The target is a DUF86 domain-containing protein.

Target sequence: MSKKGREITDYLNDILGSINDVKEFVSGMTYDAFAADKKTVNAVIRSLEVLGEATKHVPASFRNRHPNIPWNKMAGMRDVLIHDYMGVDLKTVWKVAQERLPEIKPLVEGVVSEKGNE

Starting nanobody, numbered sequentially along the chain: QVQLVESGGGLVQAGGSLRLSCAASESISSLHVMGWFRQAPGPEREFVATIVISSGRTYYRNSVKGRFTISRDNAKNTVYLQMNNMKPEDTAVYYCAADDGDLRNYTPGFDYWGQGTQVTVSS

This is the structural model for those sequences.
């Protein structure tokens, strides 16, 4: 019988899965190709939403033990990138996909690796 | 804008020690987190250690715990990585990085990076 809720590692793996998906979706693209590809744009945005929601489900006690990870920025990223009335900031989405997600990936992997060794 | 400059890299024998320094061009007391990453041959950069500047709390990659120590000197605007009992697998380019913690920019990651310093551990 599965637990009523999800484990912390499930949310951490959702974060990592979202990062890996974004990397795959934009692989080999230029910015101009990305910006013109509505399917890819929507897939990336959805992955960033999953990342943000998974981050919000990581308990505060756990987040406070790892303040080196930018939890608040990860959770709030959707609000910066997606403006219901003004559309999507595609250049910032692209920067996140190409630069920022690779920077945070090893931090999250380190936490998952430590959890698995406990 | 903060500039970060690493120094102290070089060649060391297995079991030896090195101390890396990361000098910041401005006060580090305004930064949230500073840390060290490393890149060996291969696709991905590894987290090594971070320090929360305000509290001094430190976090380490499991494989370096007990061997490496990150520290800060706010008066010198410098972060250090003391690396003891070094192993060949520690061979990499080591990068200093800083997150200023500015929540007005919701893009996660480290805002400032150094150029890297080569560390080579021979057996």
């Amino acid at each position: 019988m599965s637990k009523k809720g999800r484990e912390i590692t499930d949310y951490l793996n959702d974060i990592l899965g979202s990062i890996n998906d974004v990397k795959e979706f934009v692989s080999g693209m230029t910015y101009d190709a990305f910006a013109a590809d509505k399917k890819t744009v929507n897939a990336v945005i959805r992955s960033l939403e999953v990342l943000g929601e998974a981050t919000k489900h990581v308990p505060a006690s756990f987040r406070n033990r790892h303040p080196n990870i930018p939890w608040n920025k990860m959770a709030g990223m959707r609000d910066v990138l997606i403006h219901d009335y003004m559309g999507v900031d595609l250049k910032t989405v692209w920067k996140v996909a190409q630069e920022r997600l690779p920077e945070i990936k090893p931090l999250v992997e380190g936490v998952v690796s430590e959890k698995g060794n406990e | 804008q903060v500039q970060l400059v690493e120094s102290g890299g070089g060649l060391v024998q297995a079991g030896g020690s090195l101390r890396l320094s990361c000098a910041a061009s401005e006060s580090i007391s305004s930064l949230h987190v500073m840390g060290w990453f490393r890149q060996a041959p291969g696709p991905e950069r590894e987290f090594v250690a971070t320090i929360v500047i305000s509290s001094g709390r430190t976090y380490y990659r499991n494989s370096v715990k007990g061997r490496f120590t990150i520290s800060r000197d706010n008066a010198k605007n410098t972060v250090y990585l003391q690396m003891n009992n070094m192993k060949p697998e520690d061979t990499a380019v080591y990068y200093c990085a800083a997150d200023d913690g500015d929540l007005r920019n919701y893009t996660p990651g480290f805002d400032y990076w150094g150029q890297g310093t080569q560390v080579t551990v021979s057996s």

All structures are models, and each mutation's effect on binding is computed rather than measured.

## Candidate 1: Y106F

The Y106F mutation in CDR3 is predicted to weaken binding. The binder's Tyr106 rests against Gly76 and Val80 of the target, whereas the phenylalanine variant cannot be placed reliably. Only a hydroxyl group is removed, so some polarity on this ring may be useful, although the parent's contacts do not show why.

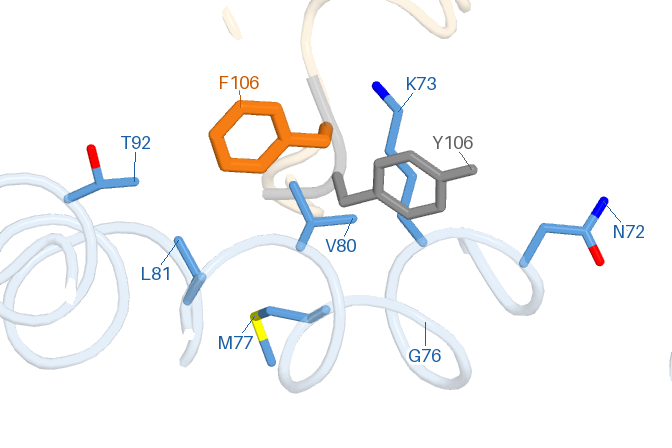
Y106F near target Gly76, Met77 and Val80, with the old side chain in gray, the new one in orange and target residues in blue. The close-ups each come from a single predicted structure, whose polar contacts are dashed; a bond that most other predictions lack is treated as absent in the text.

## Candidate 2: D99T

With D99T, the modelled interface deteriorates sharply. Asp99, in CDR3, forms a salt bridge with Lys73 on a target helix. Threonine is uncharged and cannot reproduce this pairing, and the variant has no well-defined binding mode. The charge pair probably helps to anchor the loop.

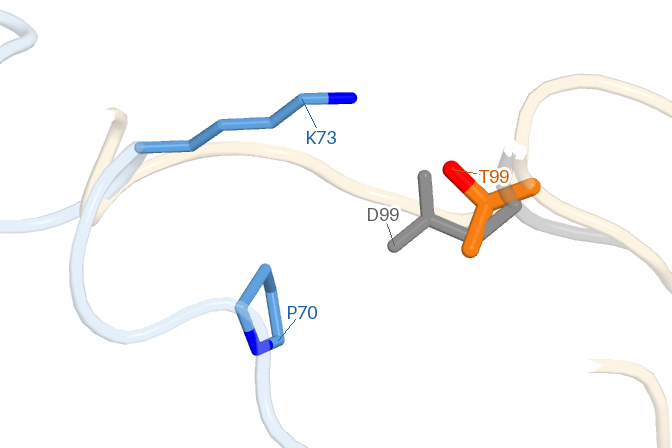
D99T laid onto the parent's pose, with target Pro70 and Lys73.

## Candidate 3: N105S

The N105S variant is predicted to bind worse. Asn105 in CDR3 only grazes the target's Lys73 and Arg100, yet with the smaller serine the position of the binder becomes uncertain. Such marginal contacts do not explain the loss.

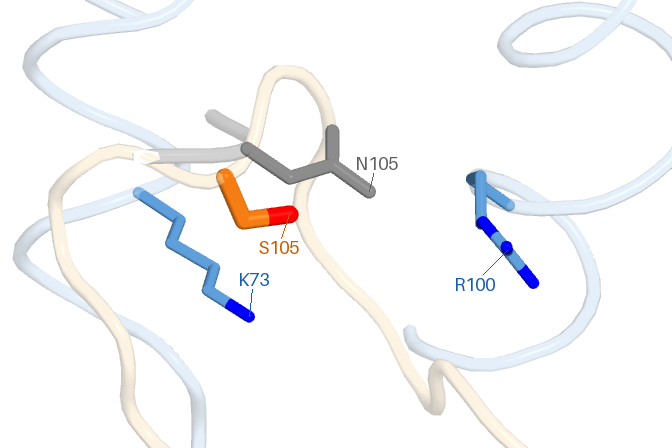
N105S beside target Lys73 and Arg100.

## Candidate 4: G109N and F110I

Together, the CDR3 mutations G109N and F110I are predicted to be strongly deleterious. Gly109 lies close to the target's Pro70, Arg100, Glu103 and Ile104. Phe110 contacts target Leu107 and hydrogen-bonds through its backbone to Arg100 and Glu103. No dependable complex emerges for the double mutant. Crowding at position 109 and loss of the aromatic ring at 110 are both plausible causes, and this candidate cannot separate them.

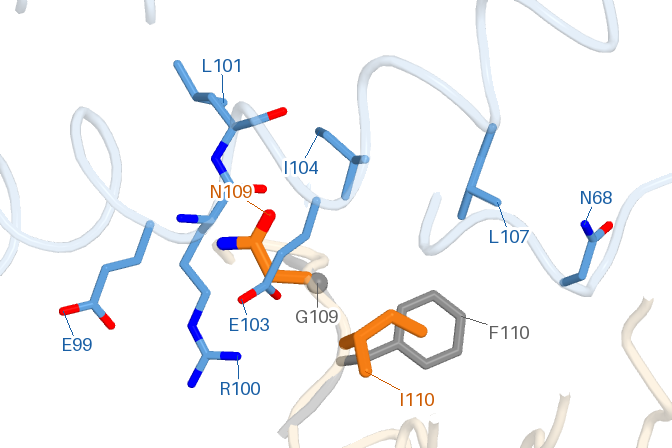
G109N and F110I laid onto the parent's pose, with target Arg100, Glu103, Ile104 and Leu107.

## Candidate 5: G109P

G109P is predicted to impair binding severely. The glycine's light contact with the target gives way to a complex of uncertain geometry. Glycine takes up little space and permits backbone angles that other residues disfavor. A rigid proline may therefore distort CDR3 or crowd the target helix carrying Glu103 and Ile104.

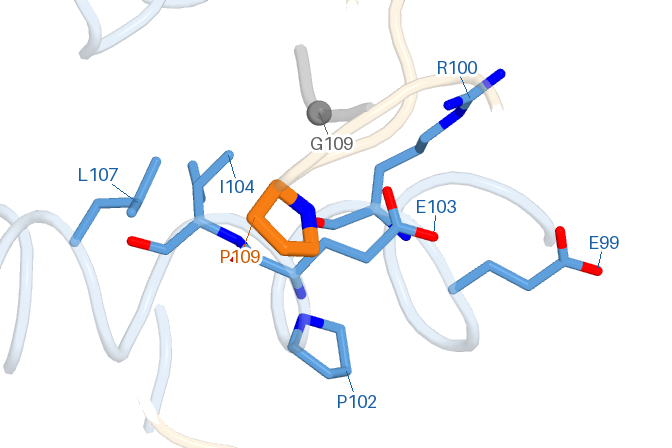
G109P laid onto the parent's pose, near target Arg100, Glu103 and Ile104.

## Candidate 6: T107L

T107L is predicted to strengthen binding substantially. Thr107 in CDR3 touches the target's Val96, while the leucine lies against Thr92 and Arg100 and forms a backbone hydrogen bond to Arg100. The binder's Pro108 also gains a backbone bond to that arginine. Phe110 loses its own, and binder Asp111 loses its salt bridge with target Lys73.

Leucine is longer and more hydrophobic than threonine, and probably fits better against this helical surface, including the aliphatic stem of Arg100. This candidate becomes the parent sequence.

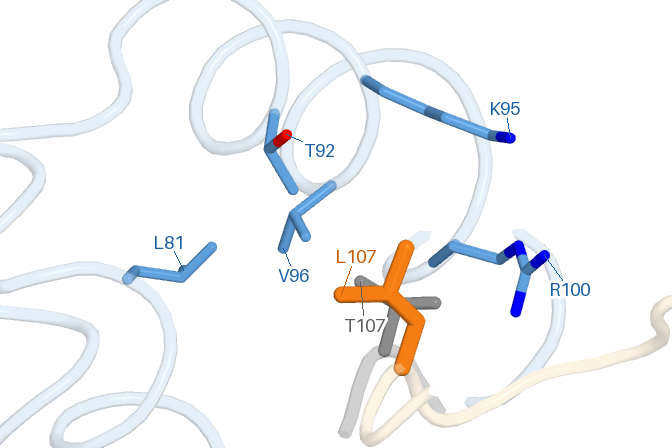
T107L among target Leu81, Thr92, Lys95, Val96 and Arg100.

## Candidate 7: G101N

G101N is predicted to be neutral. Gly101 in CDR3 brushes the target's Lys73, and the asparagine makes no persistent contact. The binder's Asp111 regains its salt bridge with Lys73, while Asp102 loses a backbone hydrogen bond to it. These changes may offset each other, and the position appears to have room for a side chain. The parent sequence is retained.

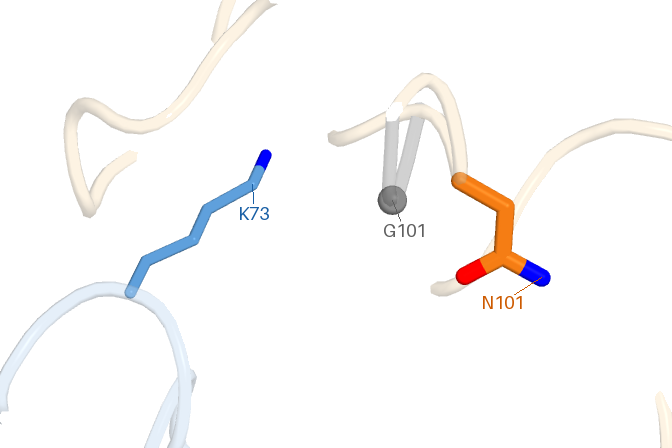
G101N beside target Lys73.

## Candidate 8: G109K

The G109K variant is predicted to bind far worse, and no convincing arrangement on the target is found. Lysine brings a long, positively charged side chain into the space beside target Pro70, Arg100, Glu103 and Ile104. Repulsion from Arg100 could contribute, but the uncharged proline was also poorly tolerated. The simpler inference is that this position needs the small size or backbone freedom of glycine.

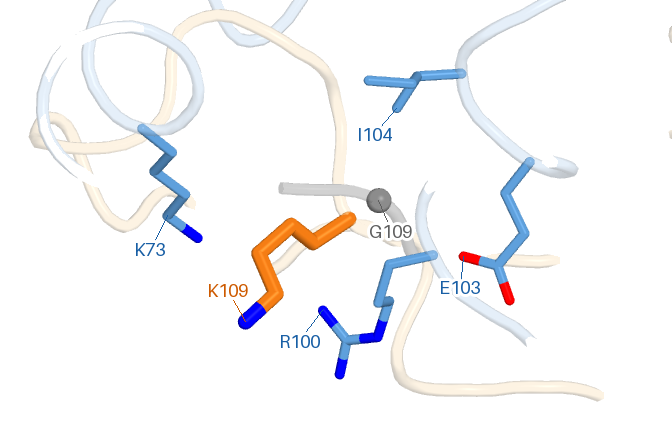
G109K laid onto the parent's pose, with target Lys73, Arg100, Glu103 and Ile104.

## Candidate 9: S55D

S55D, in CDR2, is predicted to be beneficial. Neither serine nor aspartate is in sustained contact with the target, but the nearby binder residue Arg57 now settles against Pro67 in a target loop. The effect is presumably indirect: the new negative charge may help to orient Arg57 or stabilize the shape of CDR2. The mutation joins T107L in the parent sequence.

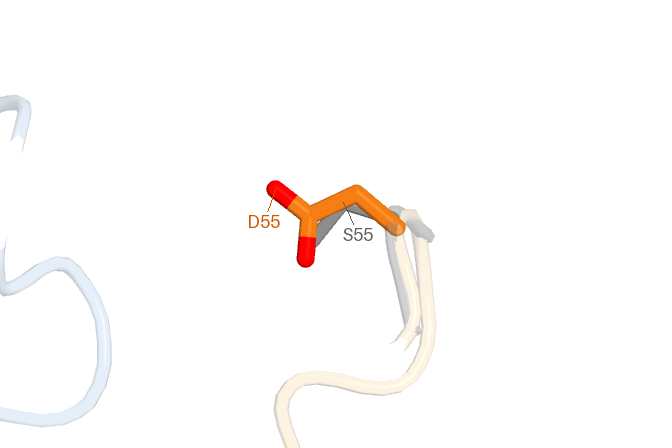
S55D, with no target residue close enough to be drawn.

## Candidate 10: F110W

F110W is predicted to weaken binding considerably. Like phenylalanine, the tryptophan lies against the target's Glu103 and Leu107 and keeps a backbone hydrogen bond to Glu103. Elsewhere, binder Leu103 and Tyr106 gain contacts with target Asn72 and Gly76, respectively, and Asp111 pairs with Lys73. Binder Val52 loses contact with target Asn68.

These changes do not account for so large a loss. The bulkier indole may strain the fit, and the mutation is not kept.

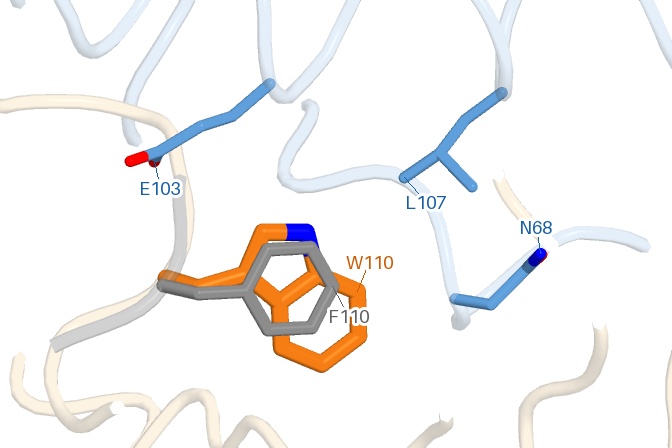
F110W with target Asn68, Glu103 and Leu107.

## Candidate 11: Y59G

The modelled interface deteriorates with Y59G. Tyr59 in CDR2 hydrogen-bonds to the backbone of target Arg65 and leans on the adjoining loop at His66 and Asn68. Glycine retains none of these interactions. Although binder Asp111 recovers its salt bridge with Lys73, this apparently cannot replace a side chain that supplies both a broad ring surface and a hydrogen bond.

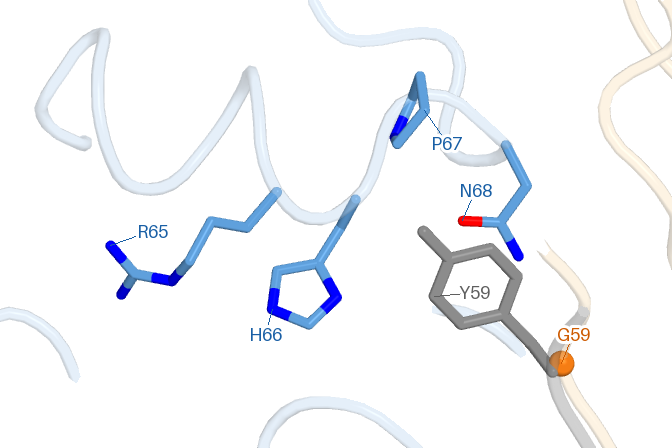
Y59G beside target Arg65, His66, Pro67 and Asn68.

## Candidate 12: N105S

Introduced into the parent sequence that now carries T107L and S55D, N105S is predicted to leave binding essentially unchanged. Whereas asparagine only skims the target's Lys73, serine forms a backbone hydrogen bond to it, and the binder's Leu107 gains contact with target Val96.

The same mutation was deleterious in the starting design, so its effect appears to depend on context. A more securely anchored CDR3 may tolerate it better. With no net gain, Asn105 stays.

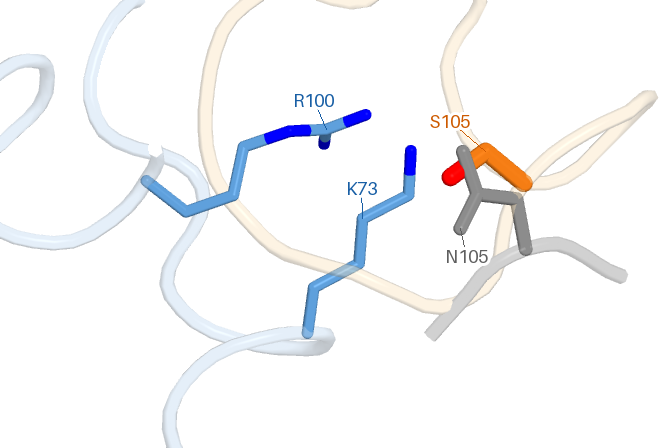
N105S with target Lys73 and Arg100.

## Candidate 13: L107F

L107F is predicted to impair binding. In the current parent, the binder's Leu107 contacts target Thr92, Lys95 and Arg100. Phenylalanine keeps Thr92 and the backbone bond to Arg100, but trades the packing against Lys95 and Arg100 for Val96. Binder Asp111 gains a salt bridge with Lys73, while framework Lys65 loses one with target Glu114.

Since leucine is favored over both threonine and phenylalanine, shape probably matters as well as hydrophobicity. A flexible aliphatic chain may follow this surface more closely than a flat ring.

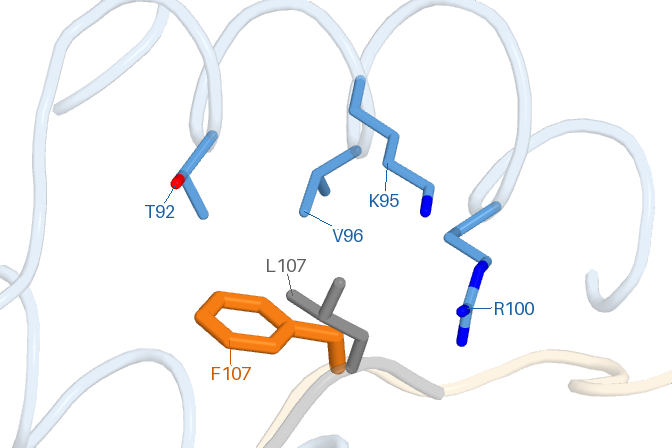
L107F among target Thr92, Lys95, Val96 and Arg100.

## Candidate 14: H32N and G101P

The combination of H32N in CDR1 and G101P in CDR3 is predicted to improve binding. His32 hydrogen-bonds to the backbone of target Pro67, which the asparagine only approaches. Pro101, like the glycine before it, makes slight contact with target Lys73.

The new interactions arise elsewhere. Binder Arg57 hydrogen-bonds to the backbone of target Arg65, and Lys73 gains a backbone bond from binder Asp100 and a salt bridge with Asp111. Three binder contacts are lost: the Thr50 hydrogen bond to Asn68, Tyr59 packing against His66, and the Lys65 salt bridge with Glu114. Proline may stiffen CDR3 in a suitable conformation, but neither mutation is tested alone, so the gain belongs to the pair. Both enter the parent sequence.

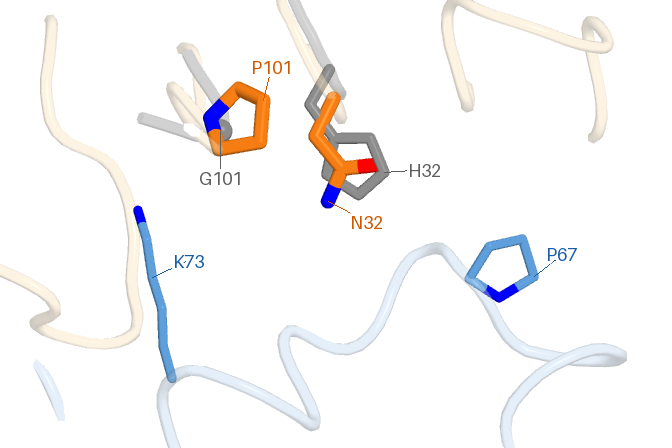
H32N and G101P with target Pro67 and Lys73.

## Candidate 15: D111E

The D111E variant is predicted to bind worse. Both acidic residues at this CDR3 position form salt bridges with the target's Lys73 and Arg100, and binder Arg57 even gains packing against target Arg65. The contacts thus offer no clear explanation. Glutamate's extra methylene may make the same bridges more strained or more costly to hold in place, and Asp111 is retained.

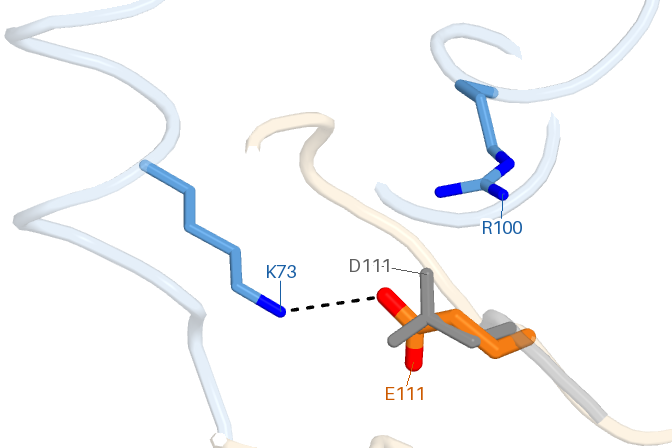
D111E with target Lys73 and Arg100.

## Candidate 16: L31F

L31F, in CDR1, is predicted to have no appreciable effect on binding. Neither side chain engages the target consistently. Binder Asn105 gains a backbone hydrogen bond to target Lys73, while Asp99 and Asp111 lose their salt bridges with it. That this carries no net penalty cautions against reading too much into individual contacts around this flexible lysine. The parent sequence is unchanged.

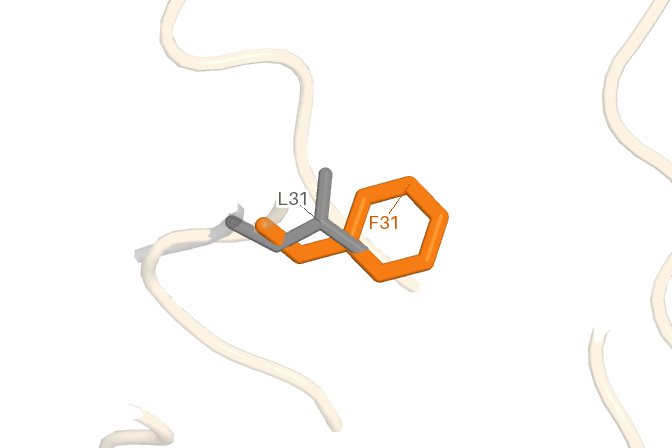
L31F, with no target residue near enough to be shown.

## Candidate 17: Y106H

Y106H is predicted to be neutral. Histidine preserves the tyrosine's contact with Val80 on a target helix, so a smaller polar ring appears sufficient. This is consistent with the earlier loss on introducing phenylalanine, although the two mutations are made in different parents and do not establish a need for polarity. Tyr106 is kept.

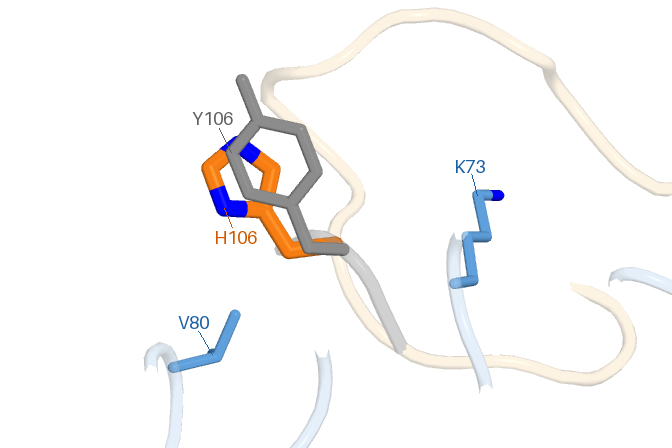
Y106H with target Lys73 and Val80.

## What the predictions favor

The best design overall is candidate 14, which carries H32N, S55D, G101P and T107L. Its interface is modelled with confidence, and it is predicted to bind far better than the starting nanobody.

Final sequence: QVQLVESGGGLVQAGGSLRLSCAASESISSLNVMGWFRQAPGPEREFVATIVISDGRTYYRNSVKGRFTISRDNAKNTVYLQMNNMKPEDTAVYYCAADDPDLRNYLPGFDYWGQGTQVTVSS

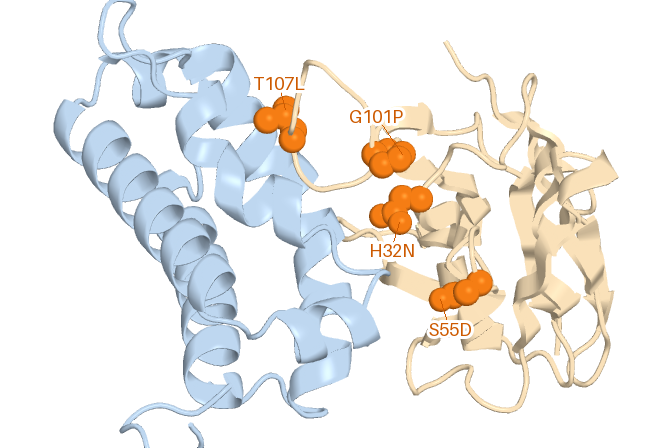
The final complex, with the target in pale blue, the binder in pale orange and the side chains that differ from the start as orange spheres.

The predictions favor a CDR3 that fits closely against the target's helices. The binder's Leu107 covers target Thr92, Val96 and Arg100, while Pro108 nestles among Pro70, Lys73, Met74, Met77 and Ile104, and both form backbone bonds to Arg100. Glycine is preferred at binder position 109, and phenylalanine at 110, against target Glu103 and Leu107. At binder position 106, tyrosine and histidine serve about equally against target Val80.

The target's Lys73 and Arg100 favor acidic partners, supplied by binder Asp99 and Asp111, with aspartate preferred to glutamate at 111. A second patch, from target Asn64 to Asn68, offers backbone hydrogen bonds to binder Arg57 and Tyr59 and packing for Val33 and Val52. Aspartate at binder position 55 appears to help indirectly, and Asn32 and Pro101 are supported only as a pair. The framework completes the modelled interface, with Glu44 pairing with target Lys23, Phe47 against Pro106 and Leu107, and Trp113 against Glu103.

The predictions argue against replacing Gly109, removing the charge of Asp99 or stripping the side chain from Tyr59. They also disfavor phenylalanine at binder positions 106 and 107, and tryptophan at 110. Against this target, they reward side chains matched to the available space more than added bulk.